Side-chain requirements of a minibinder against a DUF3788 family protein

The site on this target, a DUF3788 family protein from Lachnospiraceae, mixes exposed aromatic rings and nonpolar patches with lysines, an arginine and polar loops. A binder must cover the nonpolar surface while accommodating the charges and hydrogen-bonding groups around it. The starting design is a 75-residue helical minibinder. All structures and binding outcomes here are computed, and none is measured.

Target sequence: MAKSIYLEKAMLSDELTLAVEVSGYKQQWDEIIRYLAETYVDFSQEWKYYGKAWGWTLMLKSKSKTLCYITPAQEYFQVSVIFNDKGRALAAAYDLPETVLQAVEASKSNPKNIPYDFDIRTNTDTDIAKRLIEIRSKT

Starting binder sequence: GLKDELIENVKEDEELTDELKKILLEIVEKGDANEPELILEGVKKLMEKVEDDDDKVDALAVFYFMFQTVIKENQ

Predicted structure:
């Protein structure tokens, strides 16, 4: 999981939301949020503070199940997805770029369920992220 | 210090059950700050213990990698 550019615990959630509104990645950010809100029941979002090591990260859920985390960086953001062995196997059935499939398999470690971090810089990246989140949602 | 930061993050979390928080706090509080990798091993063993509950494993995985990052920054 990437280190957020927002490291201070005292930041207010309104300040974090405003920072995204004026960012160069607002379009991609809004598209992912819109897609998740339209696709998943009881969709929720909550800014979480994970200490100075990770900073502020947006947690996105359907009911009680965490779909992904979104971590703002300077000129892009990361979508982080936790895959289990079932999710990694399911990813092979998706039409994903080979480099992404290799990275999803490489997210297997000890422990076996590490976050897979995927950078969002373009609309094409947004489309890939939706597929990664769908795999997570089914496993 | 290291243990104080780990303890604060566990206490403030809203995704862990009270049972898992209690166990995680015991692992951190009993841990030796001079051997922090043993704290990580304790969390890994807890994840193995609940491995059939995907929600618990996922919540603990976030803490495992957060703990790993905090430990690395304090070395």
């Amino acid at each position: 999981m990437a280190k957020s550019i927002y490291l201070e615990k005292a930041m207010l959630s309104d300040e974090l939301t405003l920072a995204v509104e004026v960012s160069g990645y607002k379009q991609q950010w809004d598209e992912i949020i819109r897609y998740l809100a339209e696709t998943y029941v009881d969709f929720s979002q909550e800014w979480k503070y994970y200490g100075k090591a990770w900073g502020w990260t947006l947690m996105l859920k359907s009911k009680s199940k965490t779909l992904c985390y979104i971590t703002p960086a300077q000129e892009y953001f990361q979508v982080s997805v936790i895959f289990n062995d079932k999710g990694r196997a399911l990813a092979a059935a998706y039409d994903l770029p080979e480099t992404v499939l290799q990275a999803v398999e490489a997210s297997k470690s000890n422990p076996k369920n590490i976050p897979y971090d995927f950078d969002i810089r373009t609309n094409t990246d947004t489309d890939i992220a939706k597929r990664l989140i769908e795999i997570r949602s089914k496993t | 210090g290291l243990k104080d930061e780990l303890i604060e993050n566990v206490k403030e979390d809203e995704e862990l059950t009270d049972e898992l928080k209690k166990i995680l706090l015991e692992i951190v509080e009993k841990g030796d700050a001079n051997e922090p990798e043993l704290i990580l091993e304790g969390v890994k063993k807890l994840m193995e213990k609940v491995e059939d509950d995907d929600d618990k494993v996922d919540a603990l995985a976030v803490f495992y990698f957060m703990f790993q990052t905090v430990i690395k920054e304090n070395q």

Each variant is made from, and compared with, the incumbent, meaning the best design so far. Edits always refer to the binder.

Variant 1. If p.Met66Lys goes ahead, the incumbent is predicted to be far outperformed as a binder. In helix 4, Met66 rests on target Trp54, whereas Lys66 lies against both Trp54 and Tyr50. Lysine may suit these exposed rings because it offers a long aliphatic stem with a water-compatible tip. The pose also shifts: binder Glu8 gains a salt bridge to target Lys52, and binder Glu14 no longer sits near the like charge of target Glu46, although binder Glu15 loses its bridge to target Lys61. The edit is carried forward.

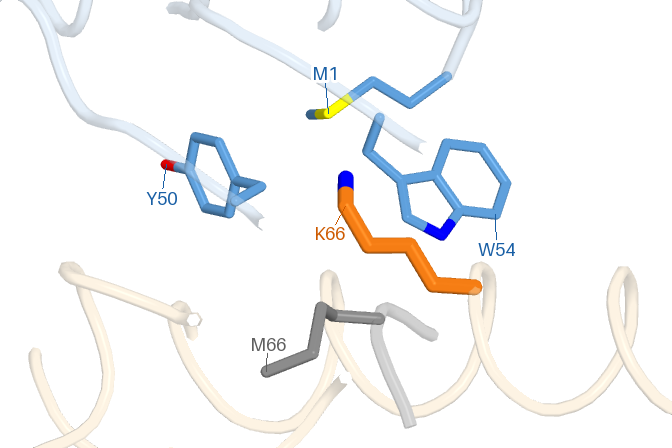
The p.Met66Lys edit with target Met1, Tyr50 and Trp54, showing the old side chain in gray, the new in orange and target residues in blue. In every panel, a dashed line is a polar contact in that particular model; a bond that most other predictions lack is treated as absent in the text.

Variant 2. Against the target, the p.Asn9Ser/p.Tyr64Trp/p.Phe65Asn/p.Glu73Leu form is predicted to perform on a par with the incumbent. In helix 4, Trp64 extends the contact with target Pro111 to Asn110 and Ile114, and Asn65 trades packing on target Met1 for a hydrogen bond to Asp117. Ser9 remains peripheral, while the salt bridges from binder positions 8 and 73 disappear. Gains and losses may cancel, and the incumbent stays.

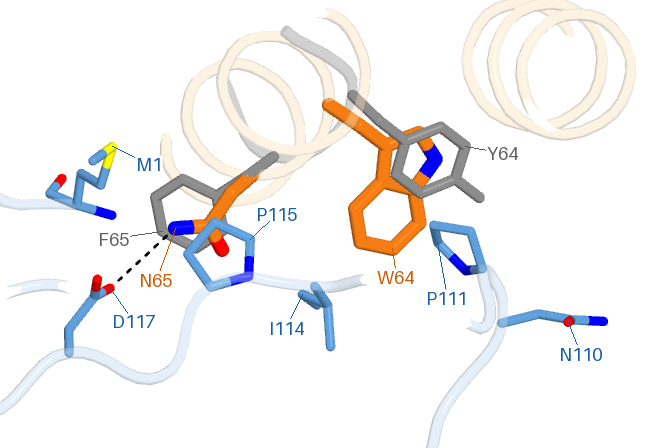
The p.Phe65Asn/p.Tyr64Trp edits with target Met1, Pro111, Ile114 and Asp117.

Variant 3. Against the incumbent, p.Asp58Lys likely loses on predicted binding by a wide margin. Asp58, in helix 4, lies against target Ile82 and forms a salt bridge with Arg136. The variant cannot be placed reliably on the target, plausibly because reversing the charge turns that attraction into repulsion. Asp58 is retained.

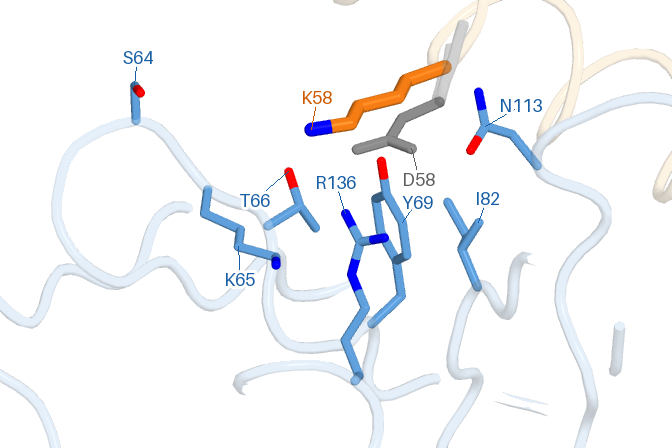
The p.Asp58Lys edit with target Lys65, Ile82 and Arg136.

Variant 4. With p.Glu8Arg/p.Glu14His/p.Asp58Glu/p.Tyr64Trp, computed binding comes out far weaker than for the incumbent. No dependable pose emerges. Arg8 puts a positive charge where glutamate pairs with target Lys52, His14 alters the loop that bonds to target Tyr49, and Glu58 lengthens the acid facing target Arg136. Any of these could contribute, and the set is rejected.

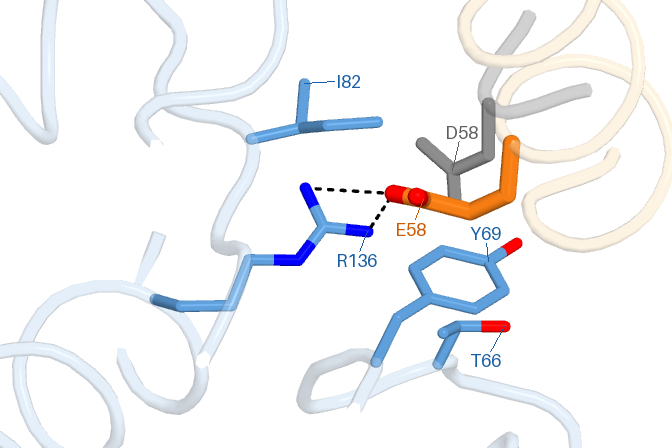
The p.Asp58Glu edit with target Tyr69, Ile82 and Arg136.

Variant 5. If p.Val57His goes ahead, the incumbent is expected to remain the better binder. Both side chains at this helix 4 position meet target Asn113, so the contacts do not explain the loss. A compact aliphatic group may simply fit better than an imidazole ring. Val57 stays.

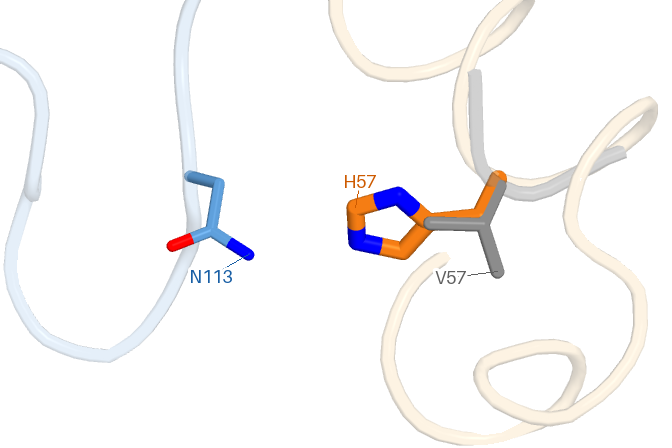
The p.Val57His edit with target Asn113.

Variant 6. The p.Phe65Ser/p.Lys66His form is predicted to perform about as well as the incumbent. Ser65 keeps the contact with target Pro115 and hydrogen-bonds to the Met1 backbone. His66 still touches target Tyr50 and Trp54 and adds Met1, while binder Glu73 loses its bridge to target Lys3. The tie suggests that position 65 needs no ring and that another polar residue can serve at 66. Neither edit is adopted.

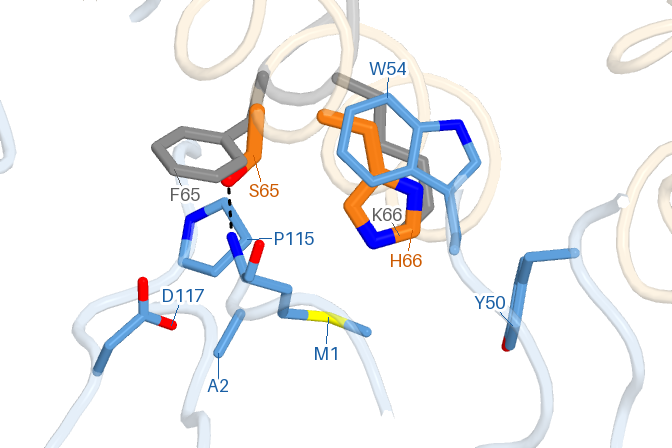
The p.Lys66His/p.Phe65Ser edits with target Met1, Tyr50, Trp54 and Pro115.

Variant 7. Against the incumbent, p.Glu15Arg likely loses on modelled binding. Glu15, in the loop after helix 1, hydrogen-bonds to target Tyr50 and Tyr69. Arginine keeps the bond to Tyr69 but loses its packing there and the bond to Tyr50. A carboxylate appears better suited to engaging both tyrosine hydroxyls, and Glu15 remains.

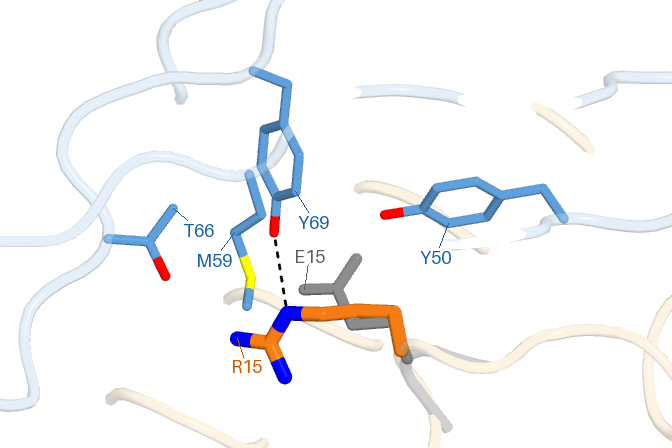
The p.Glu15Arg edit with target Tyr50, Met59 and Tyr69.

Variant 8. With p.Met47Phe/p.Ala61Tyr, predicted binding is much weaker than for the incumbent. Met47, in helix 3, rests on target Pro111, and Ala61, in helix 4, grazes target Ile82 and Asn113 to Pro115. The variant finds no credible pose. With so many neighbors around the alanine, a tyrosine may not fit, although Phe47 could share the blame. Both edits are dropped.

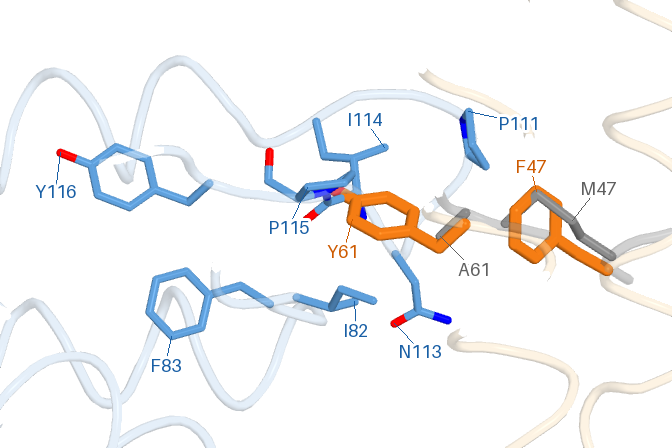
The p.Ala61Tyr/p.Met47Phe edits, laid onto the earlier pose, with target Ile82, Pro111, Asn113 and Pro115.

Variant 9. If p.Glu8Lys/p.Glu14Met/p.Tyr64Ile/p.Glu73Pro goes ahead, the incumbent is predicted to stay the better binder. Met14 preserves the backbone pairing with target Tyr49 and adds contacts with Lys48 and Trp56. However, Lys8 and Pro73 forfeit the salt bridges to target Lys52 and Lys3, and Ile64 leaves target Pro111. These losses probably outweigh the added packing, and nothing is carried forward.

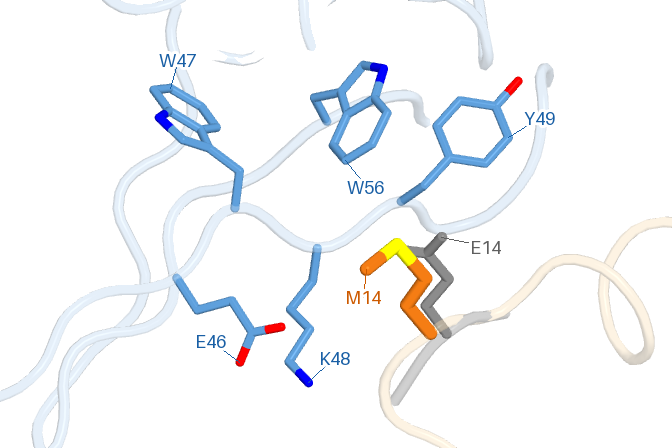
The p.Glu14Met edit with target Lys48, Tyr49 and Trp56.

Variant 10. The p.Lys44Arg/p.Asp58Gly/p.Phe65Tyr/p.Lys66Asn form is predicted to perform far worse than the incumbent. Arg44 keeps the helix 3 contacts with target Asn110 and Pro111, and Tyr65 adds a hydrogen bond to target Asp117. Gly58, however, has no acid for target Arg136, and the shorter Asn66 loses target Tyr50. These two are plausible causes, though neither is isolated here. The set is discarded.

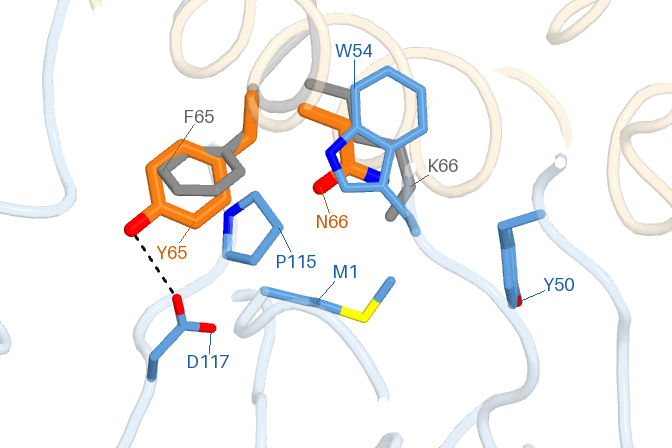
The p.Phe65Tyr/p.Lys66Asn edits with target Tyr50, Trp54, Pro115 and Asp117.

Variant 11. Against the incumbent, p.Glu8Tyr/p.Glu12Asp/p.Glu14Lys/p.Lys44Phe likely loses heavily on predicted binding. The replaced glutamates hold helix 1 and its following loop against target Tyr49, Gly51 and Lys52, and none of their substitutes makes a lasting contact. The binder adopts a different pose, with Phe44 against target Met1, Tyr50, Trp54 and Pro115. This new hydrophobic contact apparently cannot replace the original arrangement, and the incumbent stands.

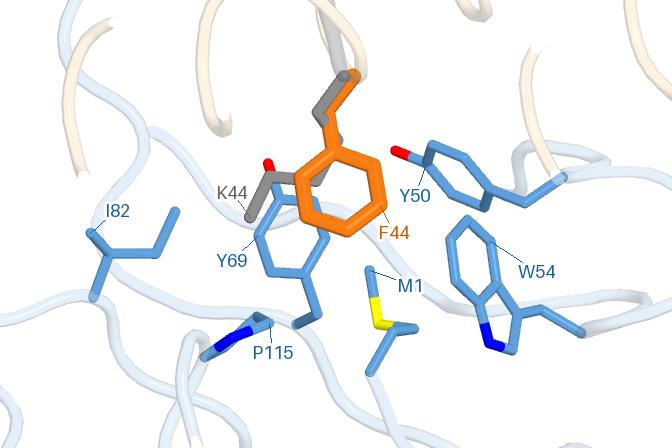
The p.Lys44Phe edit, with the old binder laid onto the new pose, and target Met1, Tyr50, Trp54 and Pro115.

Variant 12. With p.Asp13Asn/p.Val57Gln/p.Val62Ile/p.Lys66Phe, computed binding comes out far weaker than for the incumbent. Asn13 still meets target Tyr50, and Gln57 only brushes target Asn113. Ile62 adds target Tyr50, Ile82 and Pro115, while Phe66 adds target Met1. Contacts alone do not account for the decline, which might reflect crowding or the lost polarity at 66. No edit is kept.

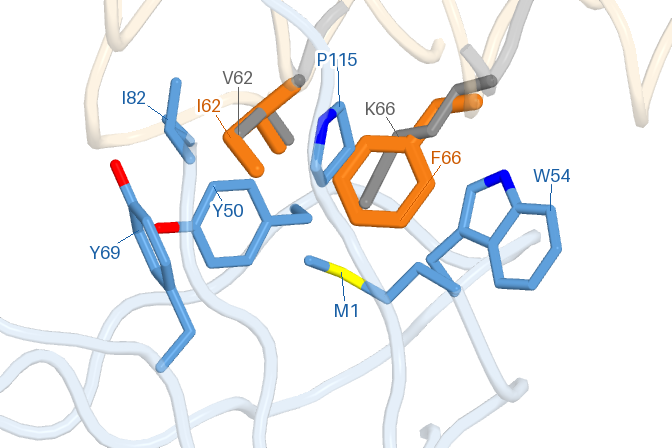
The p.Val62Ile/p.Lys66Phe edits with target Met1, Tyr50, Trp54 and Ile82.

Variant 13. If p.Asp54Glu/p.Phe65Ser goes ahead, the incumbent is predicted to be outperformed. Binder Asp54, in helix 4, has no stable partner, but the longer glutamate forms salt bridges with target Lys65 and Arg136. Binder Ser65 again bonds to the backbone of target Met1 and stays against Pro115. The extra reach of the acid is an attractive explanation, although the serine may contribute. Both edits are carried forward.

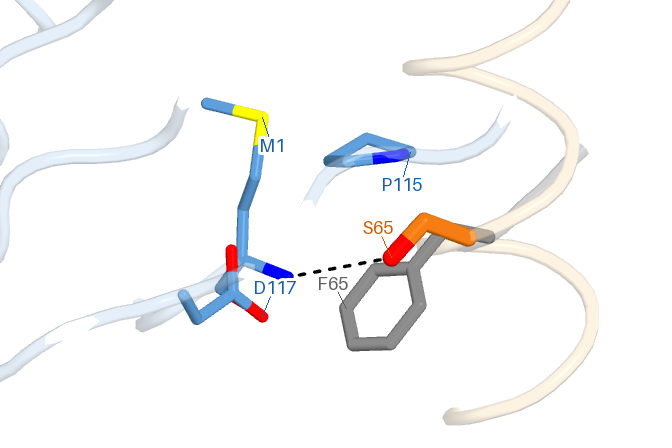
The p.Phe65Ser edit with target Met1, Pro115 and Asp117.

Variant 14. The p.Lys44Ile/p.Met47Leu/p.Glu54His/p.Thr69Ser form is expected to bind less well than the incumbent. His54 gives up the bridges to target Lys65 and Arg136. Ile44 and Leu47 keep target Pro111 but lose Asn110 and Asn113, respectively, while Ser69 still touches target Trp54. The result is consistent with a useful acid at binder position 54, without isolating it. The edits are rejected.

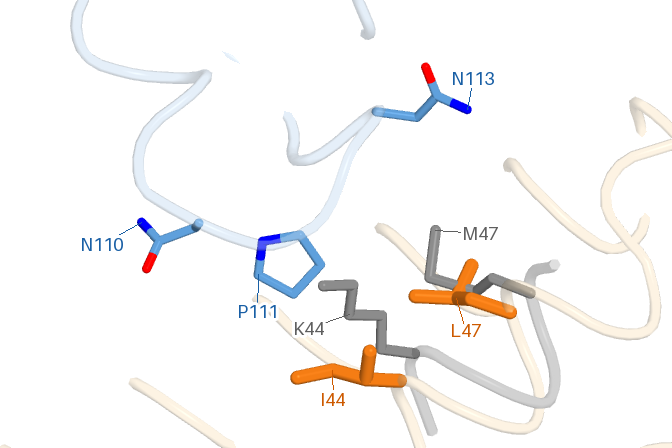
The p.Lys44Ile/p.Met47Leu edits with target Asn110, Pro111 and Asn113.

Variant 15. Against the incumbent, p.Glu14Asp/p.Met47Gln/p.Asp52Glu/p.Phe67Ala likely wins on predicted binding. Gln47 preserves the packing on target Pro111 and Asn113 and adds a hydrogen bond to the Asn113 backbone, which an amide can donate and methionine cannot. Asp14 keeps the bonds to target Tyr49 but loses Lys48. Binder positions 52 and 67 have no persistent target contact before or after. The glutamine may explain the gain, but all four edits advance together.

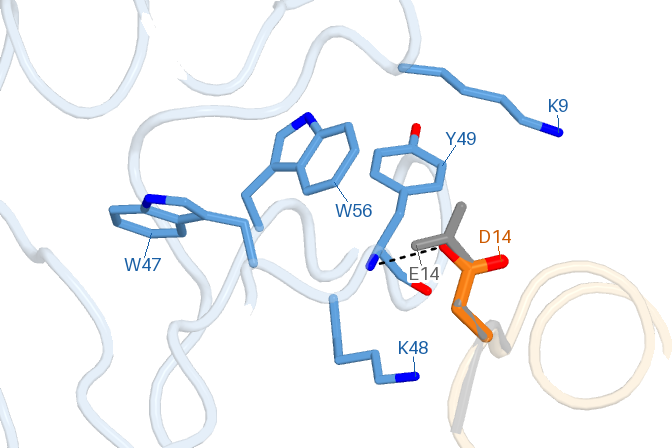
The p.Glu14Asp edit with target Lys48, Tyr49 and Trp56.

Variant 16. With p.Asp55Val/p.Lys66Ala, modelled binding is far weaker than for the incumbent. Ala66 touches target Trp54 but no longer reaches Tyr50, and Val55 loses a marginal approach to target Lys61 and Ser64. Binder Glu12 swaps target Gly51 and Lys52 for Lys9 and Tyr49, and binder Gln47 loses its backbone bond. Shortening residue 66 may unsettle the wider interface, though Val55 could also matter. Neither edit is retained.

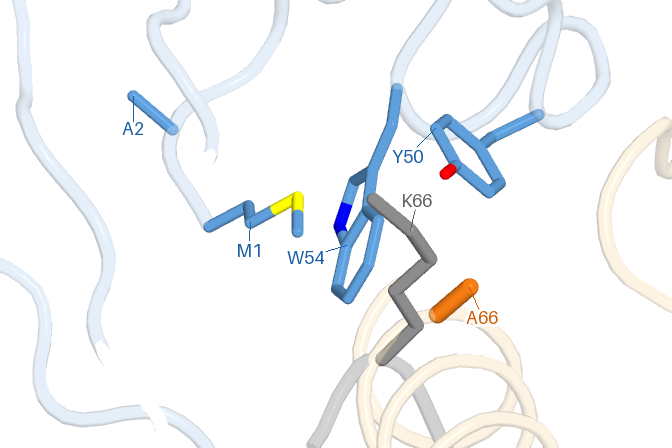
The p.Lys66Ala edit with target Met1, Tyr50 and Trp54.

Variant 17. If p.Lys44Gly goes ahead, the incumbent is predicted to be matched as a binder. The helix 3 contact with target Pro111 almost vanishes. Binder Gln47 gains a hydrogen bond to target Asn113, while binder Asp14 loses one to target Tyr49. The lysine seems to contribute little, but it remains because removing it brings no clear gain.

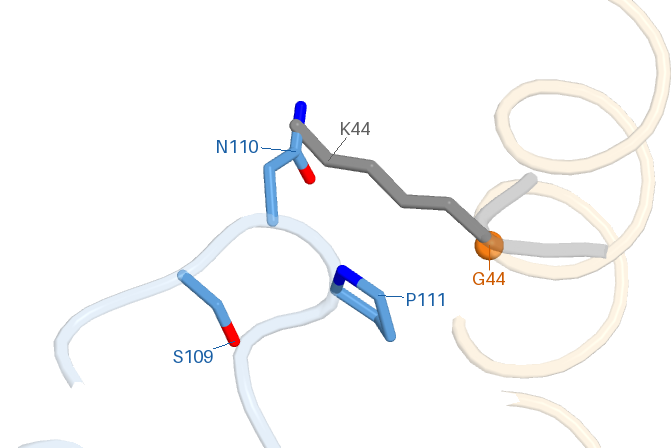
The p.Lys44Gly edit with target Ser109, Asn110 and Pro111.

Variant 18. The p.Asp14Glu form is predicted to perform on a par with the incumbent. Either acid packs against target Tyr49 and hydrogen-bonds to its backbone, partly through the binder's own main chain, which may explain why length matters little. This reversion suggests that the gain in variant 15 comes from its other edits. Asp14 stays.

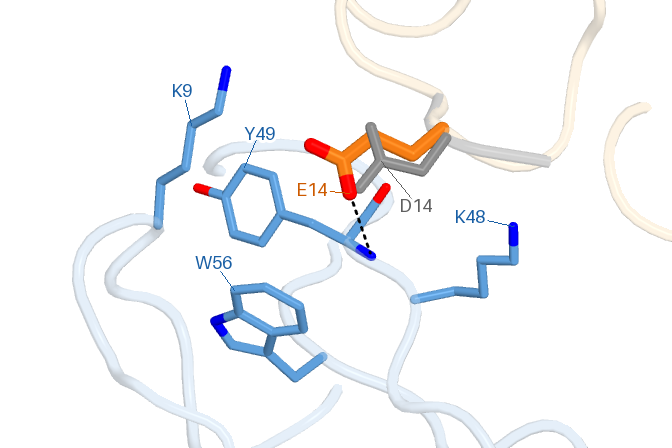
The p.Asp14Glu edit with target Lys48, Tyr49 and Trp56.

Variant 19. Against the incumbent, p.Val62Phe/p.Glu73Leu likely loses on computed binding by a large margin. Phe62 adds target Pro115 to the valine's contacts with Met1, Tyr50 and Tyr69, but binder Ser65 loses its bond to target Met1 and binder Gln47 its packing on target Asn113. Leu73 removes the bridge to target Lys3. Because Leu73 also occurs in a tie (variant 2), crowding by the ring is the likelier cause. Both edits are dropped.

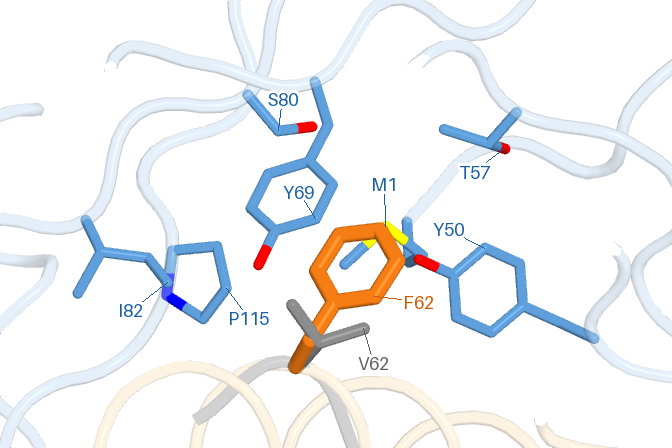
The p.Val62Phe edit with target Met1, Tyr50, Tyr69 and Pro115.

The best design overall is variant 15, which carries p.Glu14Asp/p.Met47Gln/p.Asp52Glu/p.Asp54Glu/p.Phe65Ser/p.Lys66Lys's parent edit p.Met66Lys/p.Phe67Ala, accumulated through variants 1, 13 and 15. It is predicted to bind far better than the starting design, and its interface is modelled with confidence.

Final binder sequence: GLKDELIENVKEDDELTDELKKILLEIVEKGDANEPELILEGVKKLQEKVEEDEDKVDALAVFYSKAQTVIKENQ

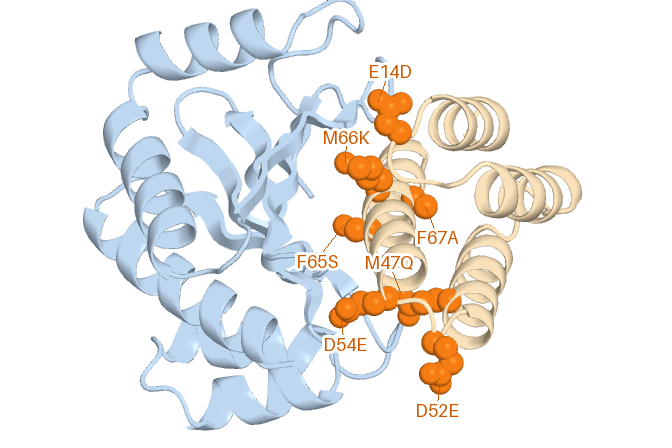
The final complex, with the target pale blue, the binder pale orange and side chains that differ from the start as orange spheres.

The predictions favor a binder whose helix 4 presents acids at one end and a long polar side chain farther along. Binder Asp58 pairs with target Arg136, Glu54 reaches target Lys65 and Arg136, and Lys66 spans target Tyr50 and Trp54. Between them, compact residues are favored at binder positions 57, 61 and 62, against target Asn113, Ile82 and Tyr69, respectively, and serine suffices at 65.

On the flanks, the predictions favor binder Glu15 for target Tyr50 and Tyr69, either acid at 14 along the Tyr49 backbone, and glutamates at 8 and 12 near target Lys52. Binder Gln47 and Tyr64 cover the target loop around Pro111, whereas binder Lys44 and the Glu73 salt bridge appear dispensable.

The single edits disfavored by the predictions are lysine at binder position 58, arginine at 15 and histidine at 57. On the less direct evidence of combined edits, they also disfavor short residues at 66, loss of the acid at 54, and larger side chains at 61 or 62, even where added bulk touches more of the target.